# Side-chain recognition between a minibinder and a bacterial sensory transduction regulator

The target, a sensory transduction regulator from Oribacterium sp. oral taxon 078 (possibly one domain of it): MRKIEESLREFFEHEHWSYDYYEEKGYFRSGVDLENILGNVNLYIIVGETDYQVYSVLNLKVEPDRFAAVSEFITRANYGLRNGNFELDYADGEVRYKVYITSEFGDIPENIVRDSIYTGIYMIERYGRALLRLILIGGDPAAYIQSIENPEGNHLDFG

The starting 65-residue minibinder: MKYTKEQTAEIFEALKKFAKKDPKAFKAYLHTPEGLDVLDAMLEAIQKLMGEEKYQEFIKFIMSQ

In silico complex, binder last:
């Protein structure tokens, strides 16, 4: 039976990602450069005895005058998701995506580890441009979400 | 990358000048397709070529509008 820590370490090594592990506090720290306007995503993985949490953290903070709009945006984005959710910290404006994985038998398959780590990154890529625009210049959260989830306003586009 | 580092610096100064000259027109411009394309290109260029401090400076400039 593998420790969750070992499974996560193997993921980072297989993907050739740099990381730090803080043994006394039980977490990994890493990052992914998206190579686009969103820049670097900070990655934190909190390792428990039979579970872990993956946090993918946006590289800017929301200012209080945008909290309500961002709250609506992430509420709409979160609705219906199978894996994880966006969170906004009203204390400091941090936005992150959280995935939680628990071990029933003490071992986590490699595909589950990989999916748990990439899910937040993919979600930031999908929603992040619109979210960044909302944070930076404002606008209507519902319209931004619509543009991501229904980009043409109908299901047929014959080019 | 759409802009060189030198072009990026020049465009940032031009955007600050535009915002100072006509704040209402600048704010409206940022919501046009052209303005959004410039915003995206600037964010990418500053992030890649000018470092985190300059990226945050640009962010603060845009947010202040």
């Amino acid at each position: 039976m593998r420790k969750i820590e070992e499974s996560l370490r193997e993921f980072f090594e297989h993907e050739h990602w740099s990381y730090d592990y803080y043994e006394e506090k039980g977490y990994f720290r890493s990052g992914v450069d998206l190579e686009n306007i969103l820049g670097n995503v900070n990655l934190y993985i909190i390792v428990g005895e039979t579970d872990y949490q993956v946090y993918s953290v946006l590289n800017l903070k929301v200012e209080p005058d945008r909290f309500a709009a961002v709250s609506e945006f992430i509420t709409r984005a979160n609705y219906g998701l199978r894996n994880g959710n966006f969170e906004l910290d009203y204390a400091d404006g941090e936005v992150r995506y959280k995935v939680y994985i628990t071990s029933e038998f003490g071992d986590i398959p490699e595909n589950i580890v990989r999916d748990s780590i990439y899910t937040g990154i993919y979600m930031i890529e999908r929603y992040g441009r619109a979210l960044l625009r909302l944070i930076l210049i404002g606008g209507d959260p519902a319209a931004y979400i619509q543009s991501i989830e229904n980009p043409e306003g109908n299901h047929l586009d014959f080019g | 990358m759409k802009y060189t580092k030198e072009q990026t610096a020049e465009i940032f100064e031009a955007l600050k000048k535009f915002a100072k000259k006509d704040p209402k027109a600048f704010k409206a411009y940022l919501h046009t397709p052209e303005g959004l394309d410039v915003l995206d290109a600037m964010l990418e260029a500053i992030q890649k070529l000018m470092g985190e401090e300059k990226y945050q400076e640009f962010i603060k400039f845009i947010m202040s509008q």

The site comprised a target helix bearing R129, R133, L136 and I137, together with loops carrying E35, N36, I37, G39, L60 and E63. The binder faced it with its second, third and fourth helices. All structures and changes in binding described here were computed, not measured. Each mutant was compared with its parent, the best design up to that point.

## 1. Mutant Y55L

With Y55L, the complex was predicted to form about as readily as before. Binder Y55, on helix 4, had hydrogen-bonded to the backbone of target I37. Leucine, which has no hydroxyl, made no steady contact, and binder Q47 also lost its packing on target G39. Both contacts appeared dispensable, and the parent was kept.

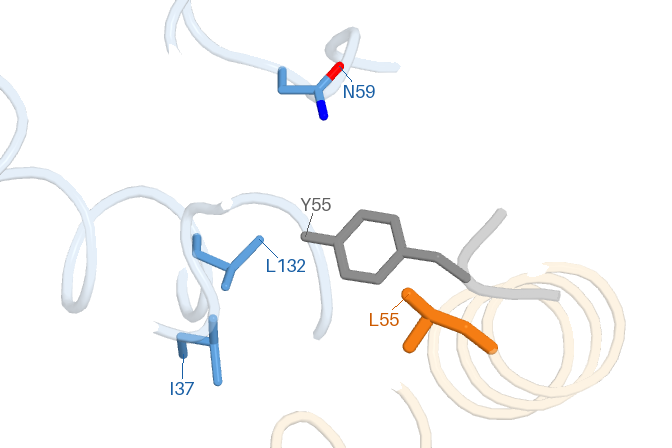
Y55L near target I37, N59 and L132, with the old side chain gray, the new one orange and target residues blue. In every panel, a dashed line is a polar contact in that particular model; a bond that most other predictions lack is treated as absent in the text.

## 2. Mutant Q56Y

Once Q56Y was introduced, the modelled interaction persisted essentially unaltered. Glutamine at this helix 4 position had only grazed target N59, whereas tyrosine hydrogen-bonded to both its backbone and its side chain. Binder Q47 again left target G39. The new bonds may merely have replaced bonds to water, and the edit was not retained.

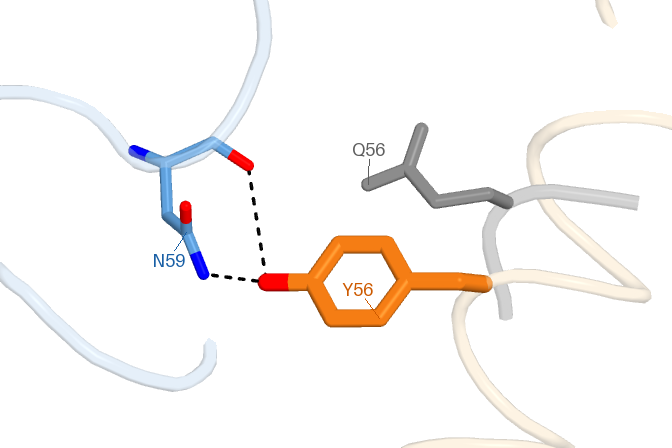
Q56Y beside target N59.

## 3. Mutant M63N

Relative to the parent, M63N made the predicted interaction weaker. Binder M63, near the end of helix 4, had packed against target E63 and L136. The mutant could not be placed reliably, but asparagine is shorter and polar, and probably could not supply the same nonpolar cover. Methionine stayed.

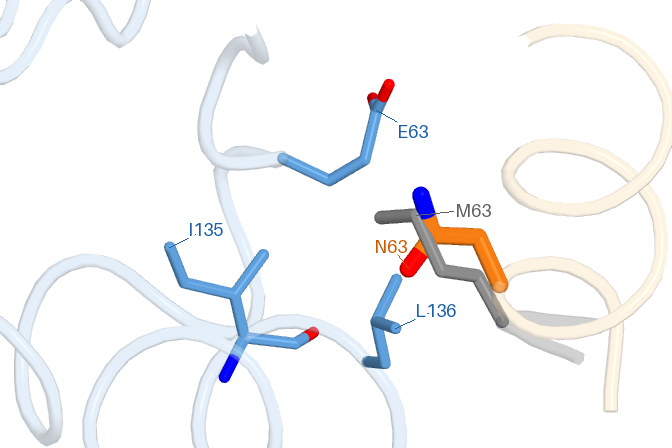
M63N with target E63, I135 and L136.

## 4. Mutant L36T

The L36T binder was expected to form its complex about as readily as the parent. Leucine on helix 3 had rested against target R133, while the smaller threonine hardly reached it. This packing seemed to contribute little, and the parent stood.

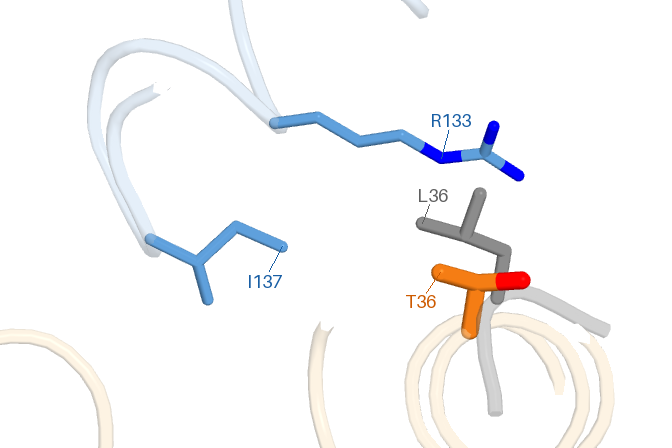
L36T with target R133 and I137.

## 5. Mutant L39A

Once L39A was introduced, the predicted interaction weakened sharply. Binder L39, on helix 3, had packed on target I137, as had binder L30 and H31. No dependable pose emerged for the mutant. Trimming leucine to a methyl group probably left a gap in this nonpolar cluster, and the edit was discarded.

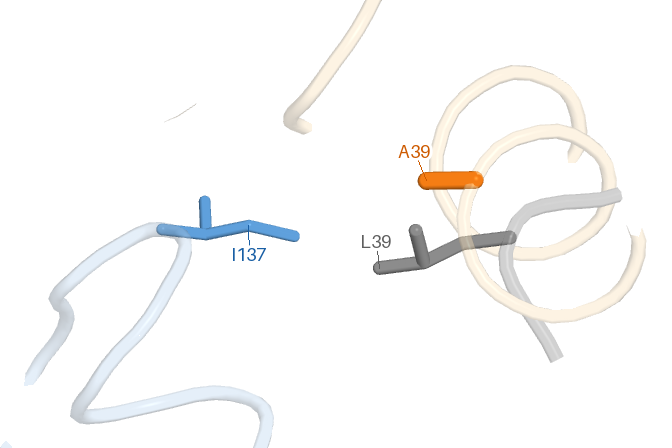
L39A beside target I137.

## 6. Mutant L36I+L39V+K48L

L36I+L39V+K48L made the computed interaction far weaker, and was dropped. In the parent, these helix 3 residues had lain against target R133, I137 and E35, respectively, but the mutant's contacts were uncertain. Shortening L39 was a plausible cause, given L39A. However, the two new β-branched residues also suit helices less well than leucine, and no edit could be singled out.

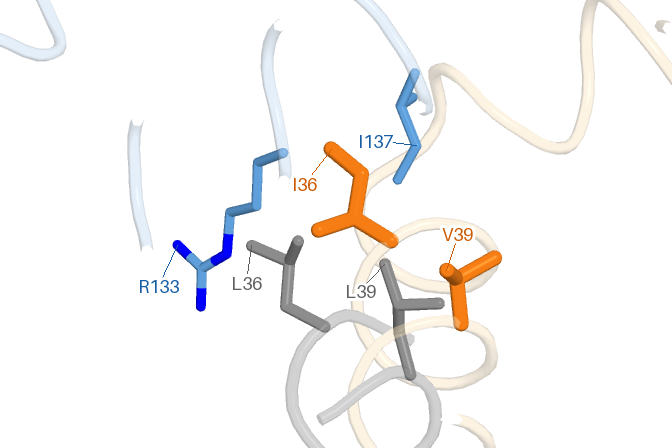
L36I and L39V with target R133 and I137.

## 7. Mutant Q47I

With Q47I, the complex was predicted to form more readily. Both the old and new side chains, on helix 3, packed on target G39, so a change of partner did not explain the gain. Glycine leaves its backbone exposed, and a compact hydrocarbon may have covered it more favorably than a flexible amide. This mutant became the parent.

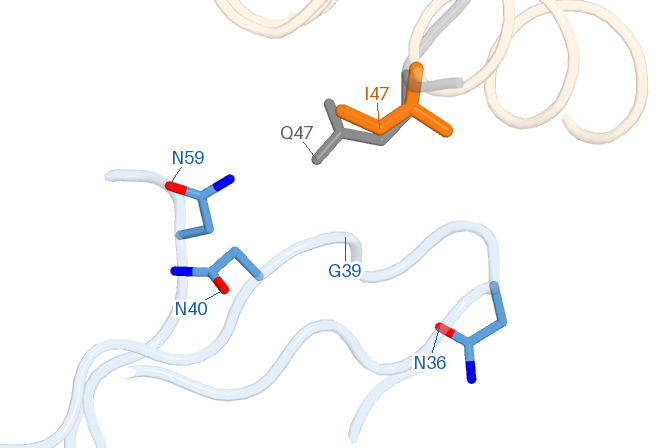
Q47I among target N36, G39, N40 and N59.

## 8. Mutant D40Q+E52T+Q56L

Once D40Q+E52T+Q56L was introduced, the modelled interaction weakened greatly. Binder D40, on helix 3, had formed salt bridges with target R129 and R133. In this parent, E52 and Q56 on helix 4 had hydrogen-bonded to target N59, the latter to its backbone. The mutant had no trustworthy pose and was set aside. Losing the charge opposite two arginines was a likely cause, although the edits were not separated.

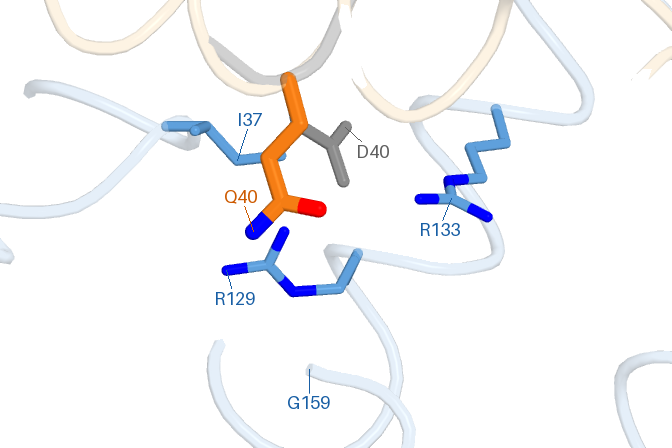
D40Q, laid onto the parent's pose, with target I37, R129, R133 and G159.

## 9. Mutant A9S+I46F+I62L

Relative to the parent, A9S+I46F+I62L made the predicted interaction stronger. Binder positions 9, on helix 1, and 46, on helix 3, had no steady target contact before or after. On helix 4, L62 packed on target L136, as isoleucine had.

Elsewhere, binder I47 gained packing on target I37, and binder M63 on target L60. Hydrogen bonds disappeared from binder E52 and Q56 to target N59, and from binder Y55 to target I37. The helices may have settled into a better nonpolar fit, though no single edit could be credited. All three were carried forward.

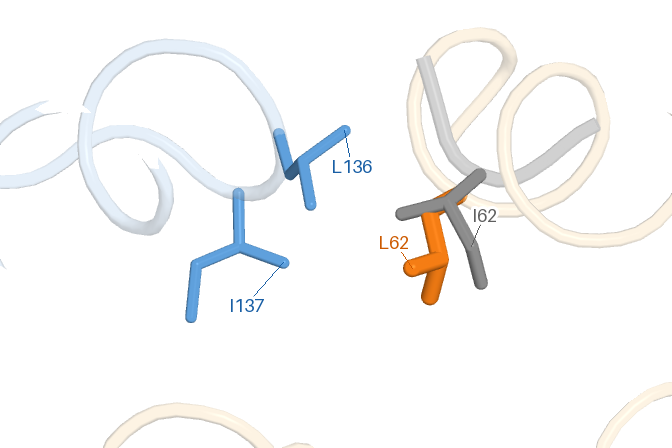
I62L with target L136 and I137.

## 10. Mutant D40M

With D40M, the complex was expected to form less readily. Aspartate had bridged target R129 and R133, whereas neutral methionine only brushed these residues and target I37. This isolated edit supported the inference that the arginine pair needed a countercharge, and D40 was retained.

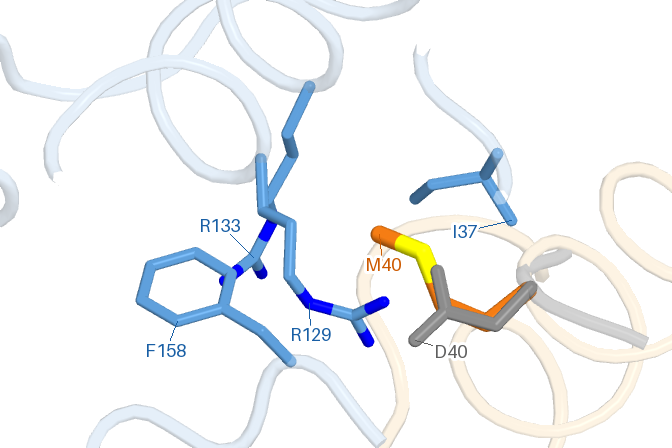
D40M with target I37, R129, R133 and F158.

## 11. Mutant L36M

Once L36M was introduced, the computed interaction weakened. Methionine packed on target R133, as leucine had, but binder M63 lost contact with target L60. Since the smaller threonine had been tolerated in an earlier parent, the longer chain may have disturbed the binder's seating. Leucine was kept.

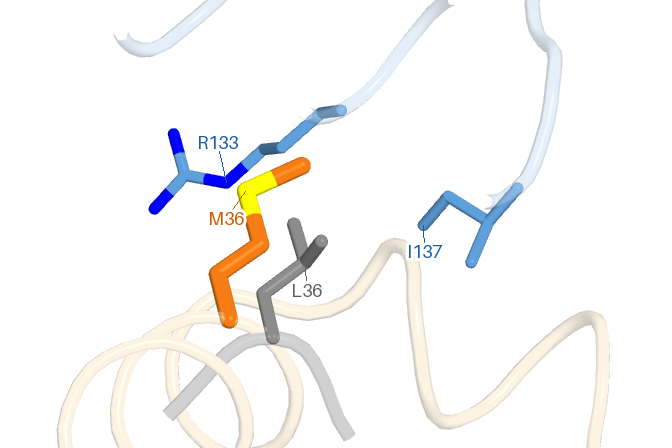
L36M with target R133 and I137.

## 12. Mutant E44R

E44R made the predicted interaction weaker than the parent's. Glutamate on helix 3 had scarcely touched target I37, while arginine packed against it. The added contact did not account for the loss. Bringing a positive charge up to a nonpolar residue may have been costly, and the edit was not adopted.

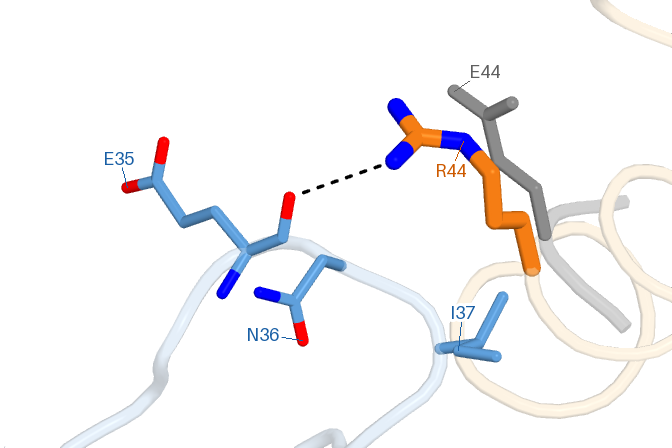
E44R beside target E35, N36 and I37.

## 13. Mutant H31R+L36I+I59F

The H31R+L36I+I59F binder was predicted to form its complex much less readily. Binder H31, on helix 2, had both packed on target I137 and hydrogen-bonded to its backbone. Binder L36 had met target R133, and I59, on helix 4, target L136. The mutant's placement was unresolved. Arginine may have lost histidine's geometry, or phenylalanine may have crowded the interface, but the causes could not be distinguished. The parent remained.

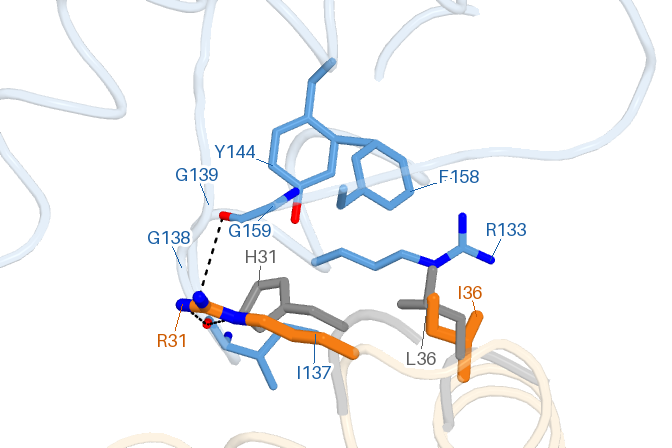
H31R and L36I with target R133, I137, G138, G139, Y144, F158 and G159.

## 14. Mutant L30F+L36Y+L62T

Once L30F+L36Y+L62T was introduced, the modelled interaction weakened markedly. Binder F30 still packed on target I137 and T62 on target L136, while Y36 reached both target R133 and I137. Binder Y55 regained its hydrogen bond to the target I37 backbone, but the I47 and M63 contacts gained in mutant 9 vanished. The two rings may have displaced the binder, or threonine may have covered target L136 poorly. None of the edits was kept.

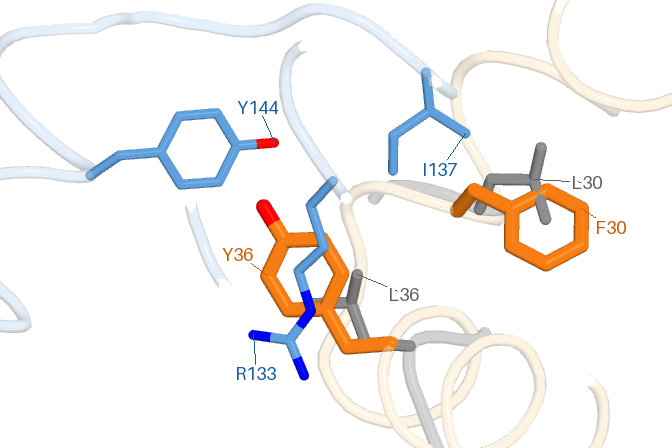
L36Y and L30F with target R133, I137 and Y144.

## 15. Mutant K24E+L30I+M63A

Relative to the parent, K24E+L30I+M63A made the predicted interaction far weaker. On helix 2, binder K24 had lacked a steady target contact and L30 had packed on target I137. Binder M63 had spanned target L60, E63 and L136. No reliable pose was found, and the mutant was abandoned. Loss of methionine's reach would agree with M63N, though the other edits may have contributed.

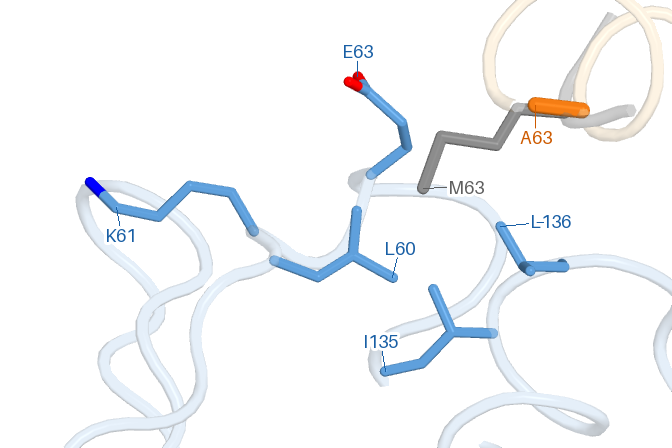
M63A with target L60, K61, E63, I135 and L136.

## 16. Mutant E44L

With E44L, the complex was predicted to form more readily. Where glutamate had just grazed target I37, leucine packed on target N36, and binder K48, one helical turn away, gained a salt bridge with target D33. Since arginine had been unfavorable here, the benefit probably came from a neutral, nonpolar side chain rather than simply from removing negative charge. The edit was kept.

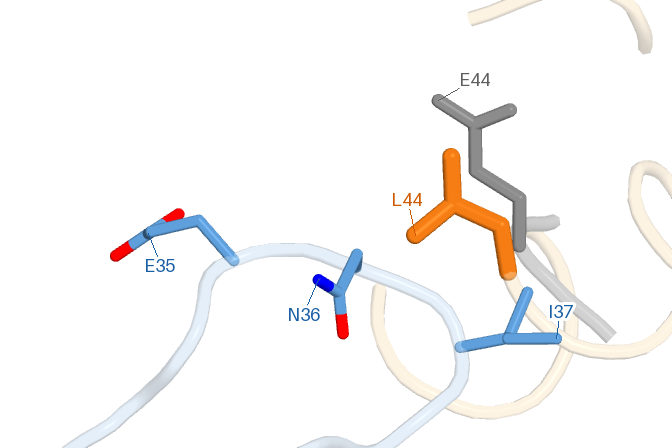
E44L beside target E35, N36 and I37.

## What the target wanted from a binder

Mutant 16 was the best design, carrying A9S+E44L+I46F+Q47I+I62L. Its interface was modelled with confidence, and its predicted binding was far stronger than that of the starting design.

Its sequence: MKYTKEQTSEIFEALKKFAKKDPKAFKAYLHTPEGLDVLDAMLLAFIKLMGEEKYQEFIKFLMSQ

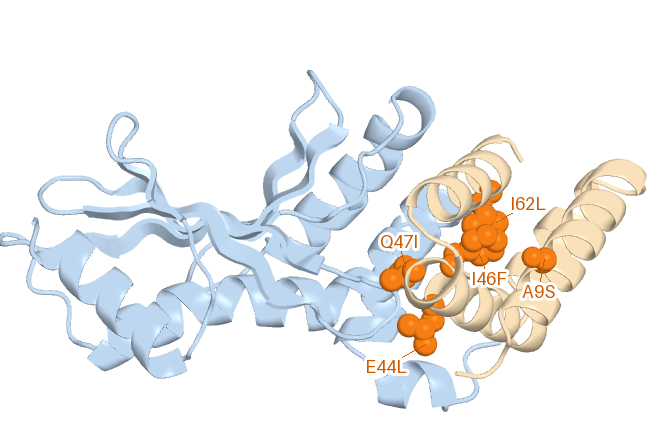
The final complex, with the target pale blue, the binder pale orange and side chains that differ from the start as orange spheres.

The predictions favored a largely nonpolar face with a well-placed negative charge. Binder L30, H31 and L39 gathered around target I137, with H31 also bonding to its backbone. Binder L43, I59, L62 and M63 covered target L136, and M63 reached on to target L60. Single edits most directly supported a full-sized hydrophobic residue at binder positions 39 and 63, and aspartate at 40, opposite target R129 and R133.

Along the target loop bearing N36 and I37, the predictions favored leucine at binder position 44 and isoleucine at 47, with binder K48 paired to target D33. Hydrogen bonds from binder positions 52, 55 and 56 appeared optional. The changes to avoid were shrinking binder L39 or M63, neutralizing D40, placing arginine at 44 and, more tentatively, putting a longer or bulkier side chain at 36.